The target is the nitrogen regulatory protein PtsN from Alphaproteobacteria.

Target sequence: MNLSSAIAPEDVILDLSISTKAVLIKKLAAHAAARTGLTEEAIHTALLGRERLGSTGIGHGVAMPHAPVPGLRTSFAALMVLKKPIDFEAVDDLPVDVVFLLLSAPEGSNEYLKILAAVARKMRDERVMKVLRGAKSEHAAYSILVEQPV

Starting nanobody, numbered sequentially along the chain: DVQLVESGGGLVNPGGSLRLSCAASGRTFSDLSFGWFRQAPGKEREFVVAITWGGRTKDAVSLEGRFTISRDNAKNTVYLQINSLRPEDTAVYYCASAEISYIGFLDHEEFFDYWGQGTLVTVSS

Co-folded model of the target and the binder:
């Protein structure tokens, strides 16, 4: 899976100060709205709808909020690294500081699942997580995220 | 580098029960999550049940609770218990393993890294 086709360097954001899960979800929706041209309300509603089915905090400090959004033609992804971890109701009860957003077209292929799976595999790699958490530039974080497996 | 070998398939009567086994090797068993998928002739492979390495389970709602997954860490083996067998349960059953513990992803085959060759279950009609 080539993640460089799924996420743009402009959508990697480091050192965010976020107080709560609710504030984070609003921030994700606002960023995606600005980048996709869809309304913040449509994206926010979709993300909350998915989150009600069970937290997308997958463990080890990682959350992967994802939802289909009406009107979206191609997937949209963003990576946010938080300055301080927040409670995301993650499945392992640990706070979250690395957030990967994925929005998908409401009807479509399994492409978005392949993106989620590839990113989830990256997030299991302790070397990748150390680089993401310590990155001093968005370019460094983007590069390790999209780096192809050997 | 995970090898999965299913066994226990065969011909069974409707209403019967069957237990499939999946022997895993190549990596530490307690670090793996597992799933069972099945593929009937001419159909797409579909999710049946999954279990995380912490023991949390999920099953396909359409199968009405007739399918139960369990694991035995001492034997490095995953089981699928199938009850109240019906002719539409005829399929090749596949064991799969994943290196994640998030149950919310384990009903999608994209999250599984390693797959067995499958074992055929035939339910007479």
């Amino acid at each position: 899976m080539n993640l460089s086709s799924a996420i743009a360097p402009e959508d990697v954001i480091l050192d965010l100060s976020i107080s709560t899960k609710a504030v984070l979800i609003k921030k994700l929706a606002a960023h995606a709205a600005a980048r996709t041209g869809l309304t913040e309300e449509a994206i926010h509603t979709a993300l909350l709808g998915r989150e009600r089915l069970g937290s997308t905090g997958i463990g080890h400090g990682v959350a992967m909020p994802h939802a289909p959004v009406p009107g979206l033609r191609t997937s949209f992804a963003a990576l946010m690294v938080l300055k301080k971890p927040i409670d995301f109701e993650a499945v392992d009860d640990l706070p979250v500081d690395v957030v990967f957003l994925l929005l998908s077209a409401p009807e479509g292929s399994n492409e978005y699942l392949k993106i989620l799976a590839a990113v989830a595999r990256k997030m299991r790699d302790e070397r990748v997580m150390k680089v993401l958490r310590g990155a001093k530039s968005e370019h460094a974080a983007y590069s390790i995220l999209v780096e192809q497996p050997v | 580098d995970v090898q999965l070998v299913e066994s226990g398939g065969g011909l069974v009567n409707p209403g019967g029960s069957l237990r499939l086994s999946c022997a895993a090797s190549g990596r530490t068993f307690s670090d793996l999550s597992f799933g069972w998928f099945r593929q009937a002739p001419g159909k797409e492979r579909e999710f049946v049940v999954a279990i995380t390495w912490g023991g949390r389970t999920k099953d396909a709602v359409s199968l009405e609770g007739r399918f139960t997954i369990s694991r035995d860490n001492a034997k490095n083996t995953v089981y699928l218990q199938i009850n109240s067998l019906r002719p539409e349960d005829t399929a090749v059953y596949y064991c799969a393993s994943a290196e994640i513990s998030y149950i919310g992803f384990l009903d999608h085959e994209e999250f599984f890294d390693y797959w067995g060759q499958g074992t055929l279950v035939t339910v007479s009609s």

Every structure described here is a computed model, and each gain, loss or tie in binding was predicted rather than measured.

## Round 1: position 113

Changing the binder's D to P at position 113, in CDR3, reduced predicted binding relative to the starting design. D113 had formed a salt bridge with R121 on a helix of the target, whereas proline made no lasting contact. A salt bridge between the binder's E99 and the target's R124 disappeared too.

Proline has no charge to offer an arginine, and its ring restricts the backbone, which may explain why the disturbance reached a second residue. The starting design remained the current lead.

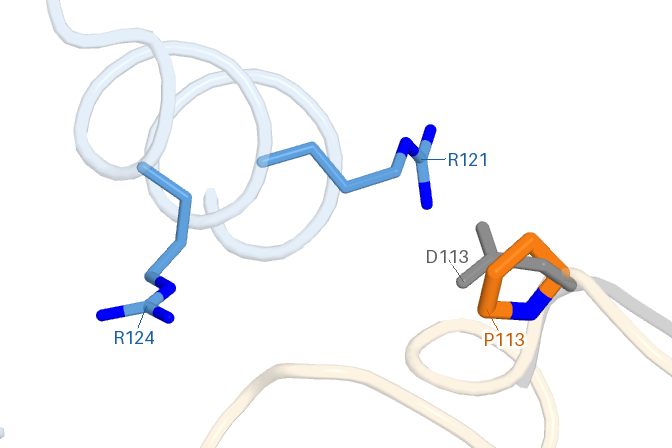
D to P at binder position 113 beside the target's R121 and R124, with the old side chain in gray, the new one in orange and target residues in blue. Each close-up shows one of several predicted models, with close polar atoms joined by dashes; the text goes by what most predictions agree on, which may be fewer bonds.

## Round 2: position 105

F to I at position 105 of CDR3 was predicted to impair binding severely. The phenylalanine had rested against the target's I58, M64 and H66, a largely nonpolar patch where loop residues meet a strand. With isoleucine, the complex could not be modelled with confidence, so there were no new contacts to interpret.

Both side chains are hydrophobic, but isoleucine is shorter and branches close to the backbone. The patch probably needs the reach and flat face of the ring. F105 was kept.

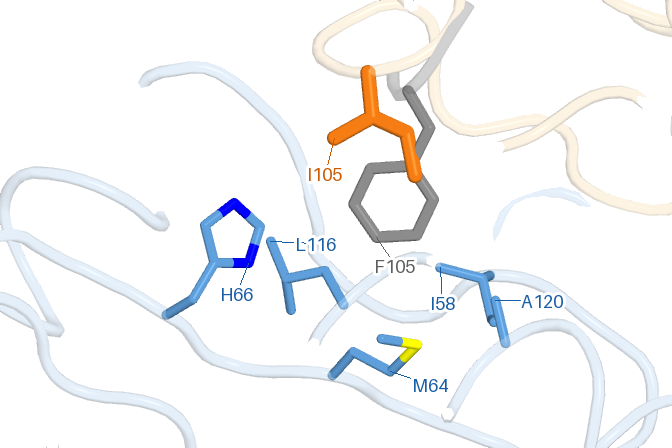
F to I at binder position 105, with the target's I58, M64, H66, L116 and A120.

## Round 3: position 31

With D to K at position 31, in CDR1, predicted affinity rose. Neither the aspartate nor the lysine touched the target consistently, so the contacts do not explain the gain. Reversing a charge can alter longer-range electrostatics or the conformations a loop prefers, but these remain possibilities only. The design carrying K31 became the current lead.

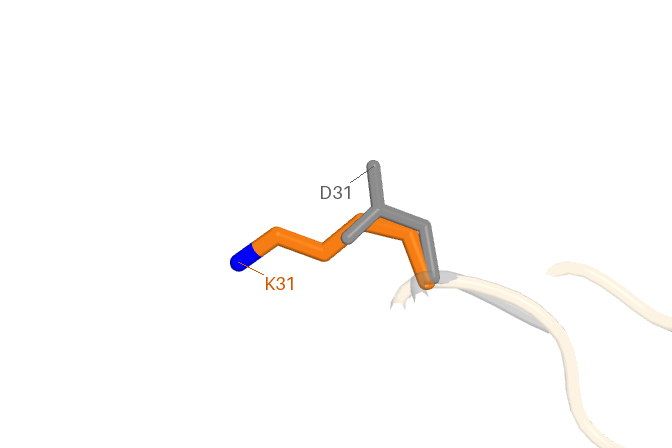
D to K at binder position 31, with no target residue close enough to be drawn.

## Round 4: positions 101, 104 and 107

Three CDR3 mutations came together: S to F at position 101, G to D at position 104 and D to L at position 107. Predicted binding improved.

None of the original residues had a stable contact with the target. Now F101 lay against the target's V91, and D104 formed a salt bridge with its R50, while L107 made no regular contact. The binder's Y102 also settled against the target's S55 and T56. In exchange, the binder's E99 lost a backbone hydrogen bond to the target's R124, and its F105 lost touch with the target's H66.

A ring against a valine and an acid beside an arginine are both sensible pairings, but the gain cannot be assigned to any single mutation from this comparison. All three were carried forward in the current lead.

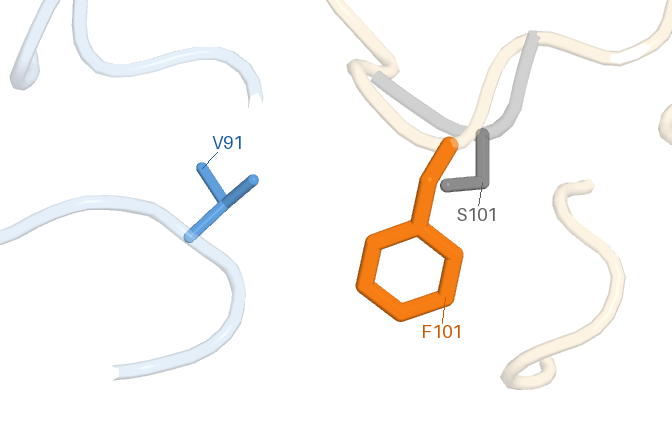
S to F at binder position 101, with the target's V91.

## Round 5: position 111

Predicted affinity fell sharply when F was changed to R at position 111 of CDR3. F111 had sat on the target's L116 and A117, a nonpolar stretch of helix, and the arginine variant gave no reliable model of the complex.

Such a surface offers nothing to compensate a charged group for giving up its water. The target's K114 and R121 are also nearby and could repel an incoming positive charge, although losing the snug nonpolar ring may have been damaging enough. The current lead kept F111.

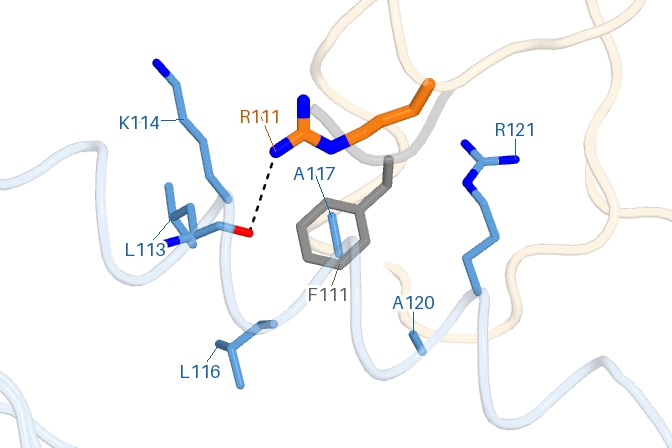
F to R at binder position 111, with the target's L113, K114, L116, A117, A120 and R121.

## Round 6: position 100

I to L at position 100, in CDR3, left predicted binding essentially unchanged. In the current lead, I100 only grazed the target's R124, and leucine made no persistent contact at all. Elsewhere, the binder's F105 regained its contact with the target's H66.

Exchanging similar hydrophobic residues at the margin of an interface often matters little, and this side chain seemed to have little to lose. The mutation was not adopted.

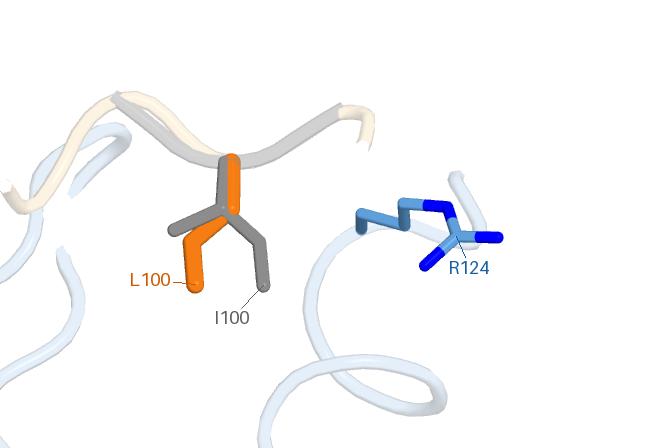
I to L at binder position 100, with the target's R124.

## Round 7: position 101

Changing F to Y at position 101 was expected neither to help nor to hurt. The tyrosine lay against the target's V91 just as the phenylalanine had. The shared ring presumably supplied the contact, while the extra hydroxyl was accommodated without finding a partner on the target. F101 stayed in the current lead.

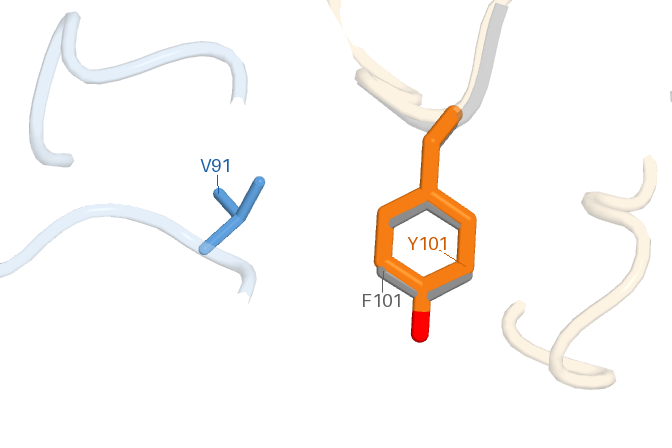
F to Y at binder position 101, with the target's V91.

## Round 8: positions 104, 105 and 113

The combination of D to G at position 104, F to L at position 105 and D to N at position 113 was predicted to diminish binding greatly. In the current lead, D104 paired with the target's R50, F105 covered its I58 and M64, and D113 formed salt bridges with its R121 and R124. The variant could not be placed on the target with any certainty.

These mutations removed negative charges and an aromatic ring at once, so their effects cannot be separated. Glycine at 104 had been compatible with a well-defined complex in the starting design, and rounds 1 and 2 make the other two positions the likelier suspects. None of the mutations was retained.

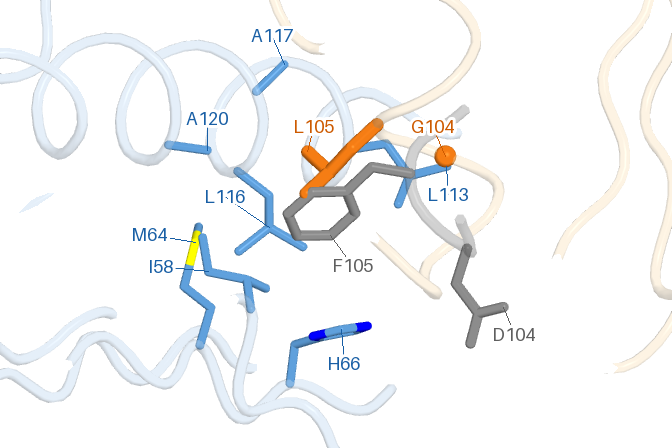
F to L at binder position 105 and D to G at position 104, with the target's I58, M64, H66, L113, L116, A117 and A120.

## Round 9: position 111

F to Y at position 111 reduced predicted binding drastically. Where phenylalanine had pressed against the target's L116 and A117, tyrosine yielded no trustworthy bound structure.

The same substitution had been harmless at position 101, which shows how much a conservative mutation depends on its surroundings. Here the ring probably fits closely against the helix, leaving the hydroxyl without room or a hydrogen-bonding partner. The current lead was unchanged.

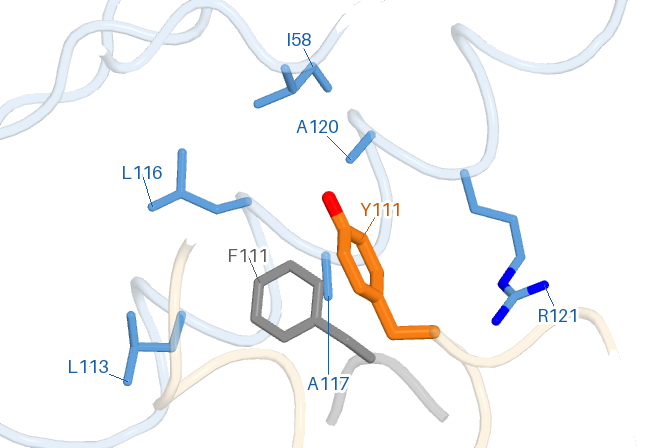
F to Y at binder position 111, with the target's I58, L113, L116, A117, A120 and R121.

## Round 10: positions 102, 104 and 112

This round combined Y to F at position 102, D to E at position 104 and F to L at position 112, all in CDR3. Predicted affinity dropped steeply.

The binder shifted on the target. Y102 had hydrogen-bonded to the target's R50 and the backbone of its S55, while lying against S55, T56, I58 and V91. F102 lacked those hydrogen bonds and instead met the target's T56, I58, M64 and H66. E104 preserved the salt bridge to R50, added a hydrogen bond to H66 and touched the target's L113. The binder's F112 had only brushed the target's R121, and L112 made no regular contact.

In the new arrangement, the binder's W53, R56 and F101 reached the target's V91, L53 and I58, respectively. However, the binder's F105 left I58 and M64, and its E110 left L113. One plausible reading is that the tyrosine hydroxyl had held the loop in register, and that without it the ring slid into the place of F105. With three mutations this remains an inference, but the new contacts evidently did not make up for those lost. The variant was set aside.

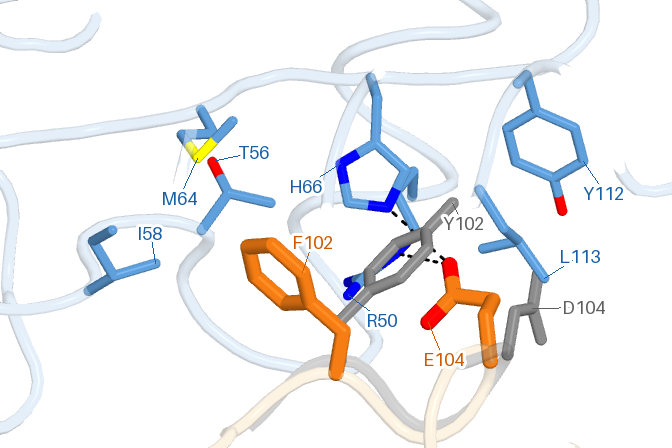
Y to F at binder position 102 and D to E at position 104, with the old binder laid onto the new pose, near the target's R50, T56, I58, M64, H66, Y112 and L113.

## Round 11: position 53

W to S at position 53, in CDR2, was predicted to boost binding. Neither residue had a sustained contact with the target, and the differences appeared in CDR3. The binder's F101 gained contacts with the target's G59 and H60, and its E99 came to rest against the target's R124, while its E110 lost a hydrogen bond to the target's N110.

Removing a bulky tryptophan may have let CDR3 seat itself better, though any such effect would be indirect. S53 was carried forward in the current lead.

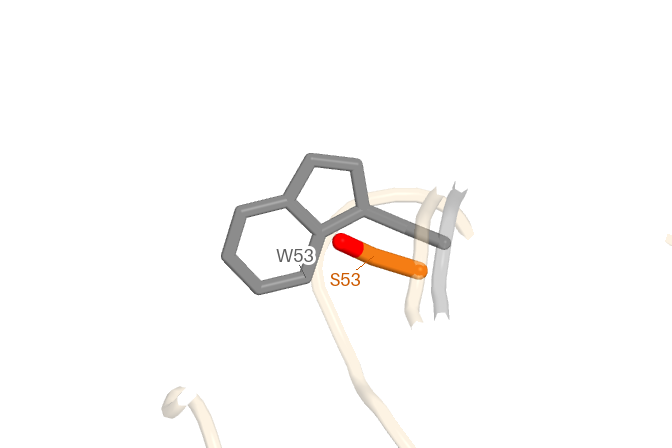
W to S at binder position 53, with no target residue close enough to be drawn.

## Round 12: position 111

Changing F to Q at position 111 was expected to hurt binding badly. In the current lead, the phenylalanine spanned the target's L113, L116 and A117, whereas the glutamine variant had no dependable predicted complex.

Glutamine is uncharged, so charge repulsion could not account for this loss. More likely, a flexible, polar side chain was a poor substitute for a rigid ring on these leucines and alanine. F111 stayed.

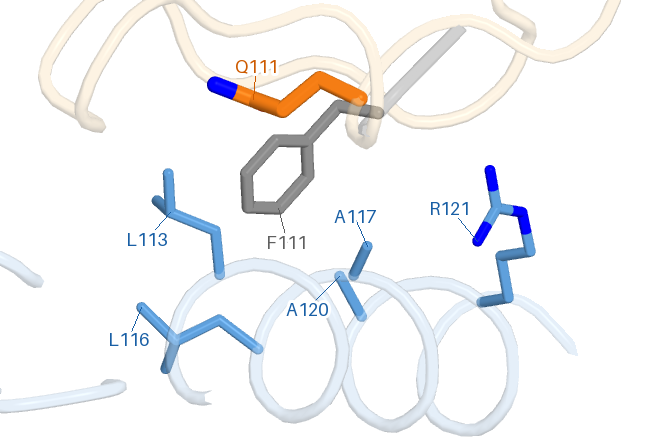
F to Q at binder position 111, with the variant laid onto the earlier design's pose, near the target's L113, L116, A117, A120 and R121.

## Round 13: position 111

F to Y at position 111, this time in the design carrying S53, caused a large fall in predicted affinity. The phenylalanine's fit against the target's L113, L116 and A117 gave way to a model too uncertain to interpret.

Seeing this result in two backgrounds strengthened the inference that the site needs a ring with no polar tip. The current lead remained as it was.

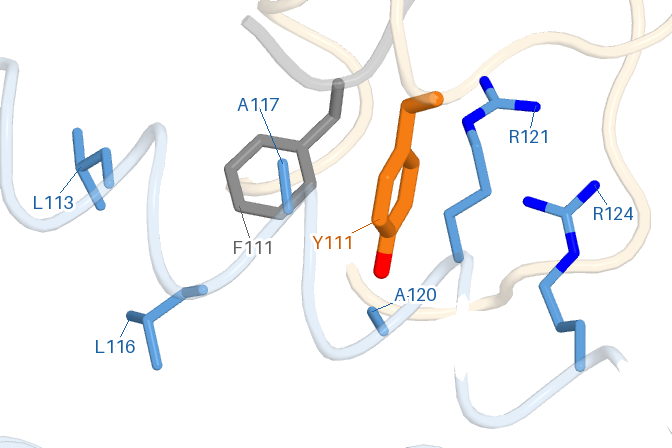
F to Y at binder position 111, with the target's L113, L116, A117, A120, R121 and R124.

## Round 14: positions 105, 110 and 111

Together, F to H at position 105, E to Q at position 110 and F to V at position 111 were predicted to impair binding heavily. F105 had covered the target's I58, M64 and H66, and F111 its L113, L116 and A117. E110 had touched the target's L113 and made a backbone hydrogen bond to its R121. No convincing bound arrangement emerged for the variant.

Histidine is smaller and more polar than phenylalanine, and valine has much less reach, so either could have undermined the nonpolar core of the interface. The effect of Q110 could not be separated from theirs. All three mutations were dropped.

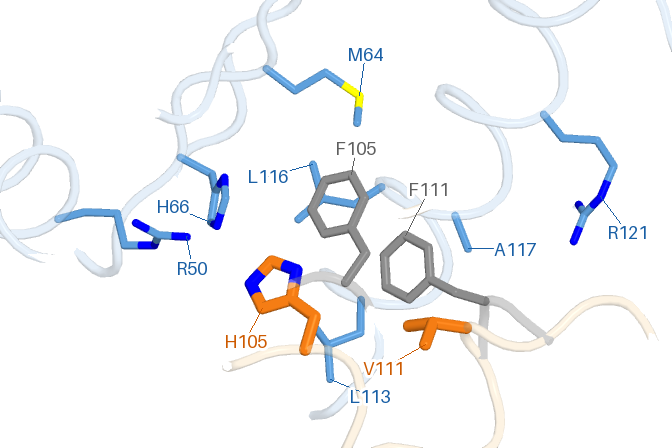
F to H at binder position 105 and F to V at position 111, with the target's R50, M64, H66, L113, L116, A117 and R121.

## Round 15: position 104

After D to L at position 104, predicted binding was about the same. The aspartate's salt bridge to the target's R50 was replaced by glancing contacts with R50, L53 and G54. Elsewhere, the binder's I100 settled against the target's R124, and its E110 recovered the hydrogen bond to the target's N110.

The salt bridge therefore appeared dispensable. An exposed ion pair often gains little over the same charges in water, and the contacts formed elsewhere may also have offset its loss. The current lead kept D104.

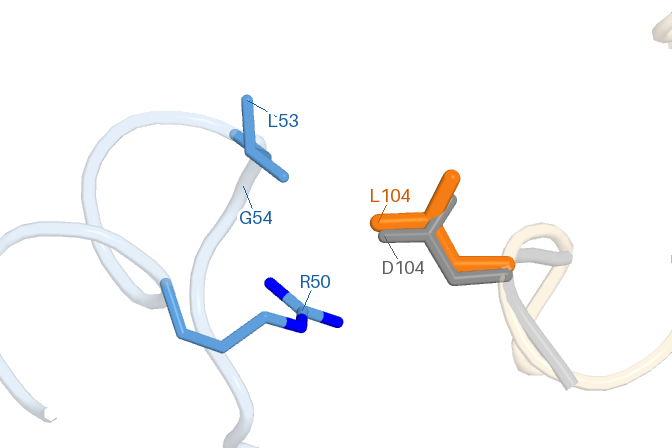
D to L at binder position 104, with the target's R50, L53 and G54.

## The resulting design

The best design overall was the one from round 11. It carried K31, S53, F101, D104 and L107, its interface was modelled with confidence, and its predicted binding was far better than that of the starting nanobody.

Final sequence: DVQLVESGGGLVNPGGSLRLSCAASGRTFSKLSFGWFRQAPGKEREFVVAITSGGRTKDAVSLEGRFTISRDNAKNTVYLQINSLRPEDTAVYYCASAEIFYIDFLLHEEFFDYWGQGTLVTVSS

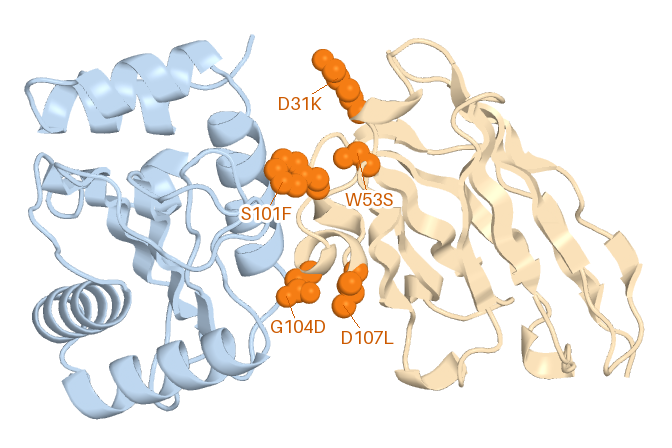
The whole final complex, with the target in pale blue, the binder in pale orange and the side chains that differ from the start as orange spheres.

## What the target wants from a binder

The predictions favored an interface carried by CDR3 and built around two phenylalanines. The binder's F105 covered the target's I58, M64 and H66, and its F111 covered the helical L113, L116 and A117, with the binder's H108 and E110 also resting on L113. Every variant that replaced either ring suffered a large predicted loss. Isoleucine at 105 and arginine, glutamine or even tyrosine at 111 each did so alone.

Around this core, the models favored acidic residues at binder positions 99 and 113, facing the target's R121 and R124, and disfavored proline at 113. Tyrosine at 102, hydrogen-bonded to the target's R50 and S55, also looked worth preserving, although it was never changed alone.

The edges were more permissive. Binder position 101 accepted either phenylalanine or tyrosine against the target's V91, position 100 accepted isoleucine or leucine, and position 104 accepted aspartate or leucine. Away from direct contact, lysine at 31 and serine at 53 each improved predicted binding. Overall, the predictions favored exploring these peripheral positions while avoiding smaller or more polar replacements for the central rings.